# Mutating a minibinder against a Lactococcus DUF4176 domain-containing protein

Target sequence: MSSEEKKLNYLALGSVILLEGGEKRLMIIGRKQISSESKKEFDYAGVLFPEGYQSSENLYLFNHADIQSIFQLGLVDNEELDYQSVLSE

Starting binder sequence: GEEEEAARRLAEYLESLLELLEERGGVIAEIIPGVDPDSEEEVEEILEVLGFSFTPEEEEIRRAAIETFREWKRRR

Computed backbone of the complex, before any changes:
């Protein structure tokens, strides 16, 4: 399965996680996000849990490796699974 | 066909998710050790906790998820 590990790396939208070194949890609201400032691509965009989206100033961009722990997983149905193929491109 | 391919993608996703949970830990990873893989009800409940949702028309995919979790758990 070694080749398949890199194809499946995206948590579902609505997942609640804690970043390494973080004190507040984040809820994932985007995947494959590009920072407008640095032009770098990140695996996720998240907002503070439970505050949610308030403004673009409160968006956090991060990668799979930054996740310390997972508290809740978002919905995974056939539409999400189909979209995982798009994310893996 | 399409249902078989979807079941394969689900199985791959679920296995990767379980490996991630095992590596990272946390509250969800702590529930999994207590799940009885021989109890279909308990397996279905944990799959729901993991975010999976199936319509009645997706029976093959649902069974693939159940079997994938059972096989993964039994290797532990």
């Amino acid at each position: 399965m070694s080749s398949e590990e890199k194809k499946l790396n995206y948590l579902a939208l609505g997942s609640v996680i804690l970043l390494e070194g973080g004190e507040k949890r984040l809820m994932i609201i985007g995947r494959k996000q590009i920072s407008s400032e640095s032009k770098k691509e990140f695996d996720y965009a998240g907002v503070l849990f439970p505050e949610g989206y308030q403004s673009s100033e409160n968006l956090y961009l991060f990668n799979h490796a930054d996740i310390q722990s997972i508290f809740q997983l978002g919905l995974v149905d056939n539409e999400e699974l189909d979209y995982q193929s798009v994310l893996s491109e | 066909g399409e249902e078989e391919e979807a079941a394969r993608r689900l199985a791959e996703y679920l296995e990767s998710l379980l490996e991630l949970l095992e590596e990272r830990g946390g509250v969800i990873a702590e529930i999994i050790p207590g799940v009885d893989p021989d109890s279909e009800e308990e397996v279905e409940e944990i799959l729901e906790v993991l975010g999976f949702s199936f319509t009645p028309e997706e029976e093959e995919i649902r069974r693939a998820a159940i079997e994938t979790f059972r096989e993964w758990k039994r290797r532990r």

All structures and binding effects here come from a prediction model, so they are plausible guesses rather than measurements.

## Trial 1: R24M

With R24M, in the loop after the binder's first helix, computed binding went down. Arginine had hydrogen-bonded to the backbone of target I67, which a methionine side chain cannot do. That loss may be why the model could no longer place the binder reliably.

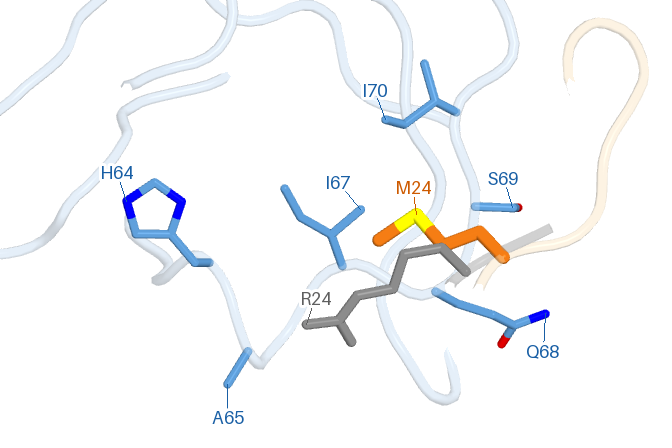
R24M near target I67, Q68 and I70, with the old side chain gray, the new one orange and target residues blue. Each close-up shows one of several predicted models, with close polar atoms joined by dashes; only those that persist from model to model count as bonds in the text.

## Trial 2: R24K

R24K was predicted to be advantageous over the starting design and became the current lead. Lysine kept the hydrogen bond to target I67 and also lay against that residue, although binder R9 lost its hydrogen bond to target S85. The slimmer donor may fit this spot more closely.

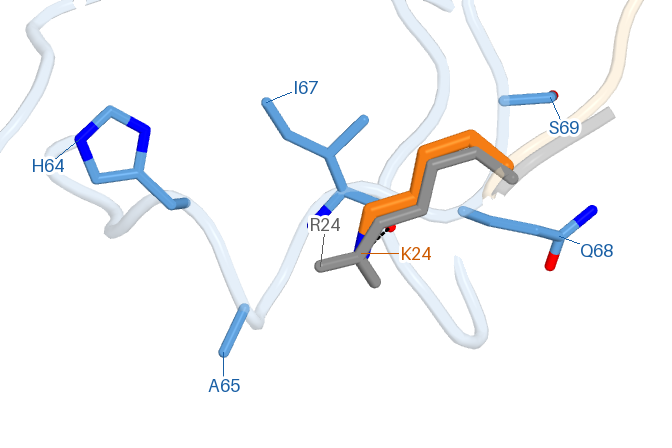
R24K near target H64, I67 and Q68.

## Trial 3: K24L, I28L and I61E

Combining K24L, I28L and I61E made the design far less likely to bind, by the model. Previously, binder K24 had bonded to target I67, binder I28 had rested on target F71, Q72 and L73, and binder I61 had grazed target N78. The mutant had no dependable placement, and no single mutation could be blamed.

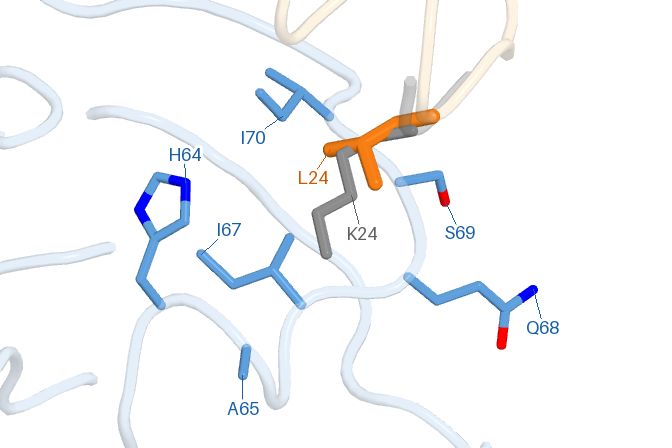
K24L near target I67, Q68 and I70.

## Trial 4: L20F

L20F, in the first helix, made the modelled interaction much stronger and was kept. Leucine had touched target L11 and I70; phenylalanine reached L8 and I67 too, probably covering this hydrophobic patch more fully. Binder G25 also gained a backbone hydrogen bond with target Q68, and binder I28 met target I70.

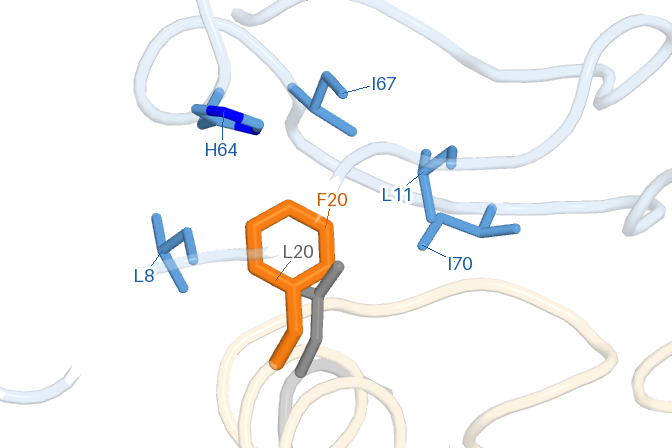
L20F among target L8, L11, I67 and I70.

## Trial 5: I28K

I28K, in the second helix, was predicted to be damaging. Isoleucine had contacted target I70 and F71, whereas lysine lay against F71 and Q72. Binder V27 gained a backbone hydrogen bond with target I70, but binder K24 and G25 lost their contacts with target Q68. A charge may suit this largely hydrophobic stretch poorly.

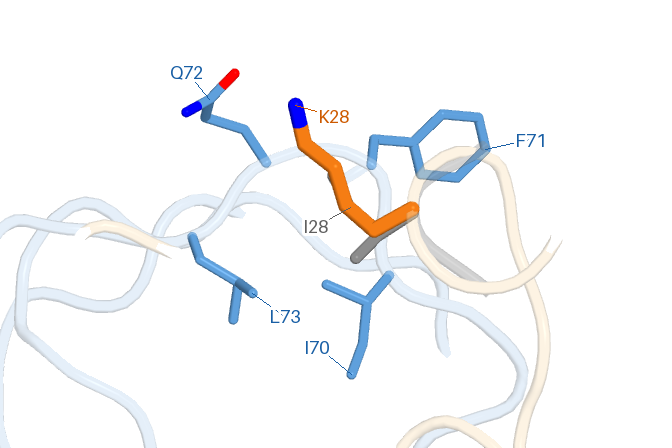
I28K beside target I70, F71 and Q72.

## Trial 6: Y13L, F20V and L21F

Together, Y13L, F20V and L21F sent computed binding sharply down. In the current lead, these first-helix residues had covered a broad target surface, including L11, I67, I70, V76 and L81, with the tyrosine hydrogen-bonded to the backbone of target Y10. Afterwards the model found no convincing arrangement, and the individual effects could not be separated.

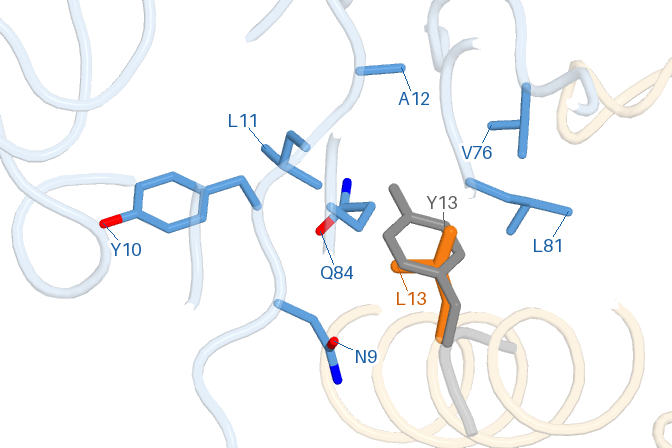
Y13L near target Y10, V76 and L81.

## Trial 7: R9K, E19D and I31R

Computed binding went up with R9K, E19D and I31R, and all three were carried forward. Lysine preserved arginine's salt bridge to target D82, while binder positions 19 and 31 had no lasting target contact before or after. The contacts did not explain the gain or single out a mutation.

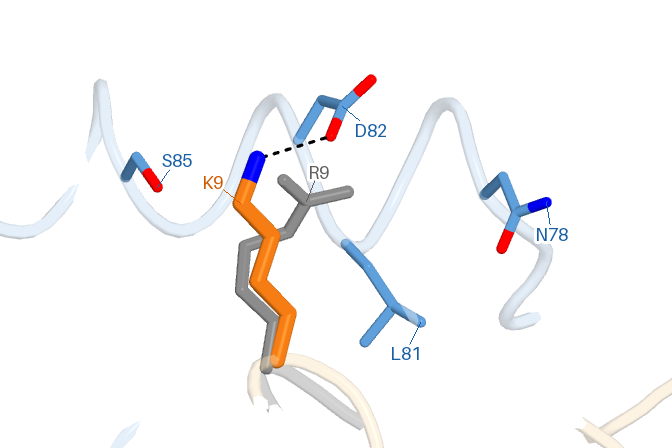
R9K near target D82 and S85.

## Trial 8: I28V

I28V strengthened the modelled interaction and joined the current lead. Valine retained the contacts with target I70, F71 and Q72, and the backbones of binder V27 and V28 both gained hydrogen bonds with target I70. Binder F20 traded target I70 for H64. The shorter side chain probably let the backbone settle closer to the target's strand.

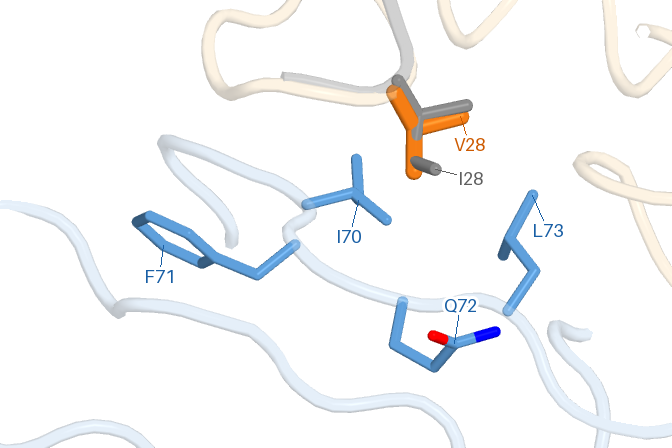
I28V beside target I70, F71 and Q72.

## Trial 9: F52W

The loop mutation F52W left the design less likely to bind, by the model. Tryptophan touched target V76 just as phenylalanine had, and binder F20 returned to target I70. The larger ring found no new partner, but the contacts offered no clear cause for the decline.

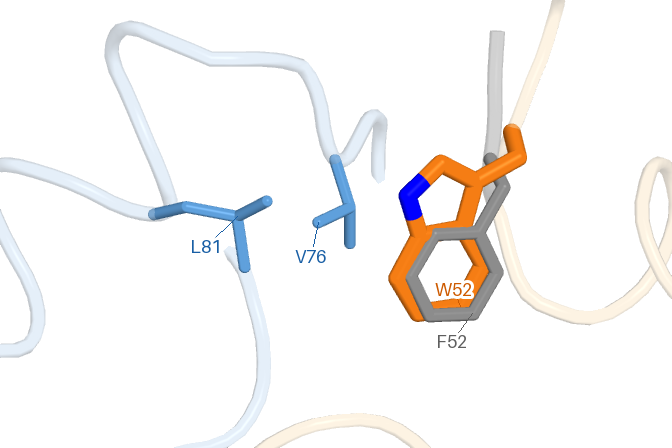
F52W near target V76 and L81.

## Trial 10: L10A

L10A, in the first helix, was predicted to be tolerated, with no real gain, and was not kept. Alanine only brushed target L81, where leucine had sat snugly. Binder S53 gained a backbone hydrogen bond with target V76, perhaps offsetting the loss.

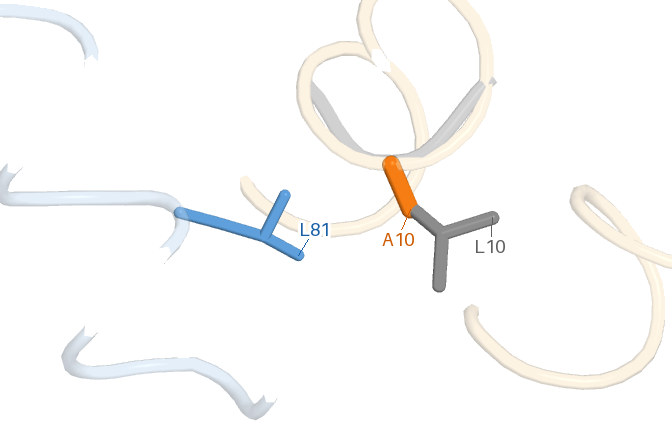
L10A beside target L81.

## Trial 11: R31Q

R31Q left computed binding about level, so the current lead stood. Neither side chain at this second-helix position engaged the target consistently, which suggests that the charge here mattered little.

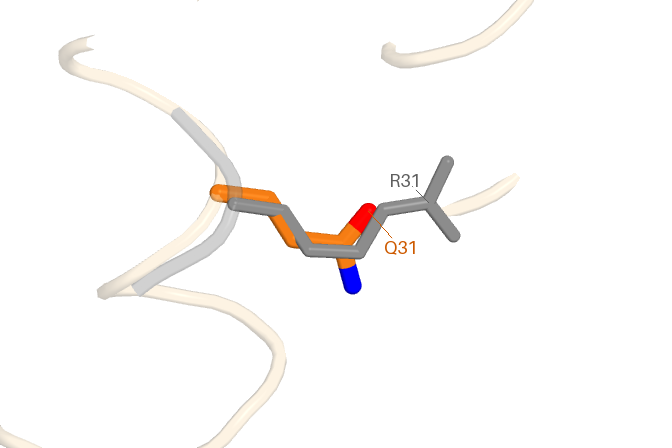
R31Q, with no target residue close enough to draw.

## Trial 12: K24L

On its own, K24L was predicted to be severely damaging. Leucine still touched target I67 and I70 but lost lysine's hydrogen bond to I67 and its contact with Q68. Binder V28 also parted from target Q72. Hydrophobic contact apparently could not replace the polar link.

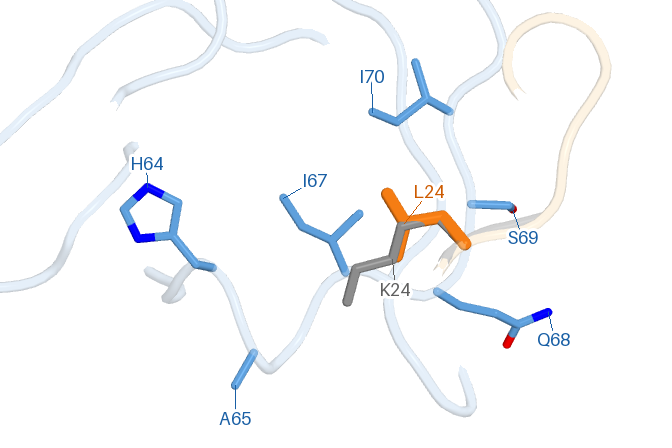
K24L near target I67, Q68 and I70.

## Trial 13: K24H

The modelled interaction got much weaker with K24H. Of lysine's target partners, histidine kept only I67, without the hydrogen bond, and binder G25 lost its backbone bond with target Q68. Histidine can donate hydrogen bonds, but its short, rigid shape probably lacked the necessary reach or angle.

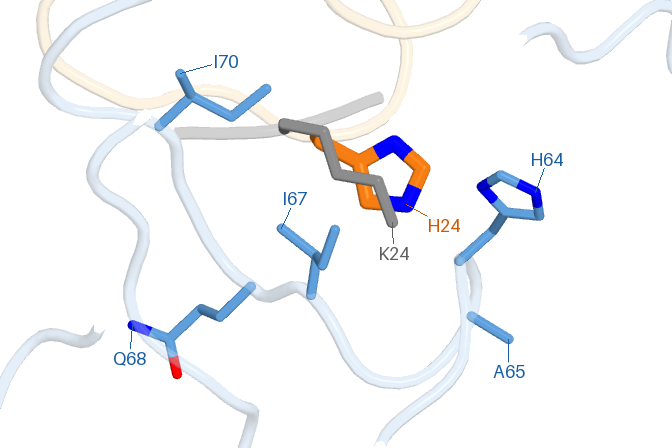
K24H near target H64, I67 and Q68.

## Trial 14: E58Q

The loop mutation E58Q was predicted to be roughly neutral and was not adopted. Glutamate had hydrogen-bonded to target N78, which glutamine merely skimmed. That bond seemed to contribute little, perhaps because water competes well for such polar groups.

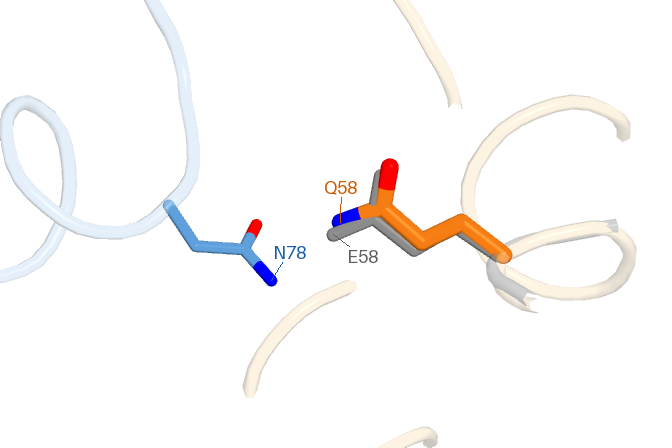
E58Q beside target N78.

## Trial 15: V28L

With V28L, computed binding fell steeply. Leucine touched target I70 and L73, giving up valine's contacts with F71 and Q72 and its backbone bond with I70. Binder K24 and G25 also lost hold of target Q68. Leucine is longer and branches farther from the backbone, so it may have pushed this segment away from the target's strand.

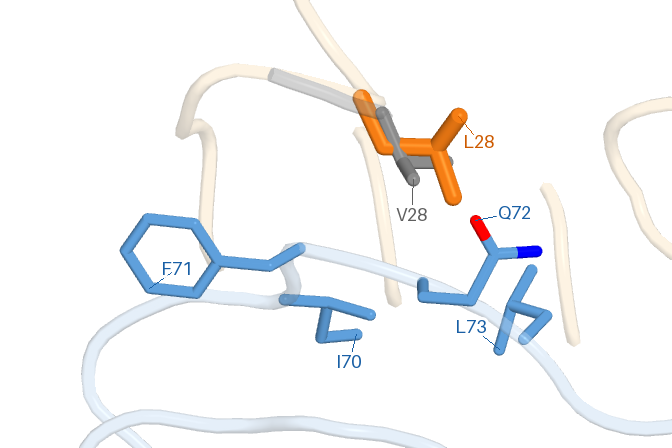
V28L beside target I70, F71, Q72 and L73.

## Trial 16: Y13Q

By the model, Y13Q made binding far less likely. Glutamine kept the hydrogen bond to target Y10 and added one to N9, but lost tyrosine's contact with target V76. Farther away, binder V27 and V28 lost their backbone bonds with target I70. The aromatic ring may have helped seat the whole binder.

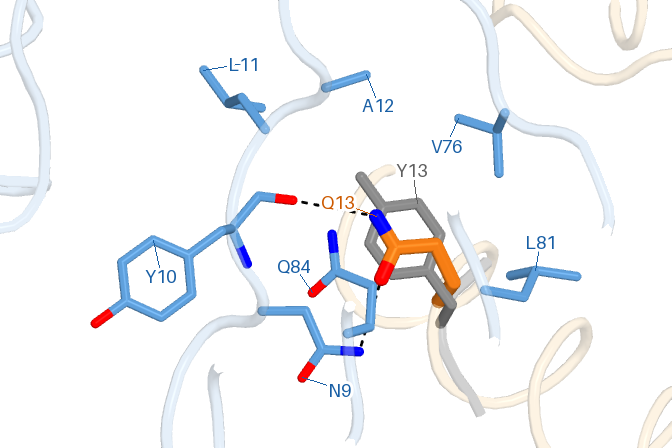
Y13Q among target N9, Y10, V76 and L81.

## Trial 17: K24S

K24S weakened the modelled interaction, leaving the current lead unchanged. Serine lost lysine's hydrogen bond to target I67 and made only glancing contact with Q68 and I70. It was probably too short to span the gap.

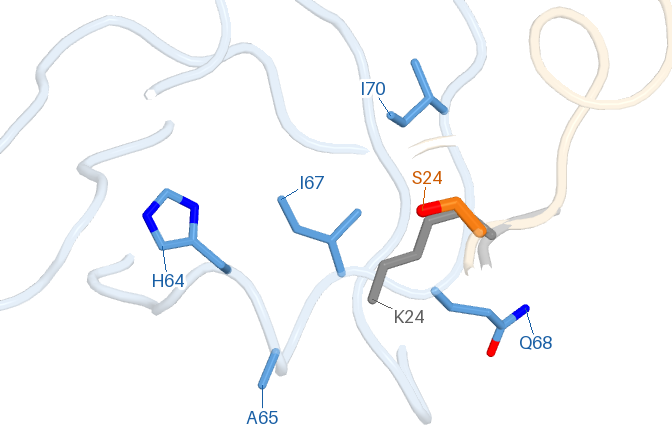
K24S near target I67, Q68 and I70.

## The final design: R9K, E19D, L20F, R24K, I28V and I31R

The best design came from trial 8, and its predicted binding was far stronger than the starting design's.

Final binder sequence: GEEEEAARKLAEYLESLLDFLEEKGGVVAERIPGVDPDSEEEVEEILEVLGFSFTPEEEEIRRAAIETFREWKRRR

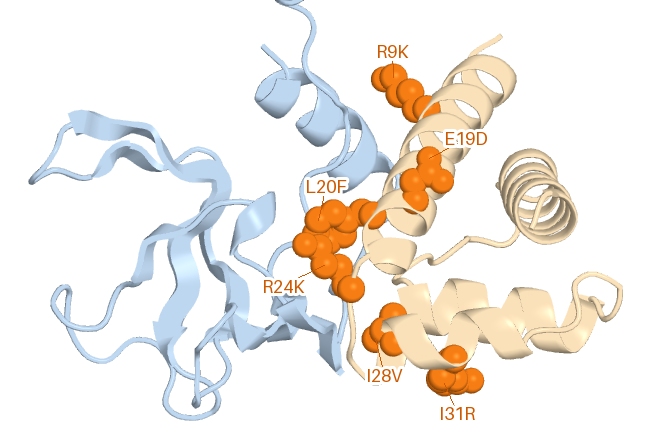
The final complex, with the target pale blue, the binder pale orange and side chains that differ from the start as orange spheres.

## What this target wants from a binder

The predictions favor a binder whose backbone lies close along target Q68 to Q72, hydrogen-bonded through binder G25, V27 and V28. At binder position 28 they prefer small, beta-branched valine over isoleucine, and disfavor leucine and lysine. Position 24 calls for a long, flexible donor that reaches the backbone of target I67: lysine did best, ahead of arginine, while methionine, leucine, histidine and serine all lowered computed binding.

On the binder's first helix, the model favors aromatic side chains, with F20 over target L11 and I67, and Y13 against target V76, L81 and Q84. Avoid trading that tyrosine for glutamine, even though its hydrogen bond survives, or enlarging binder F52 to tryptophan. Binder position 9 kept its salt bridge to target D82 with either lysine or arginine, while binder positions 10, 31 and 58 were predicted to tolerate the substitutions tried.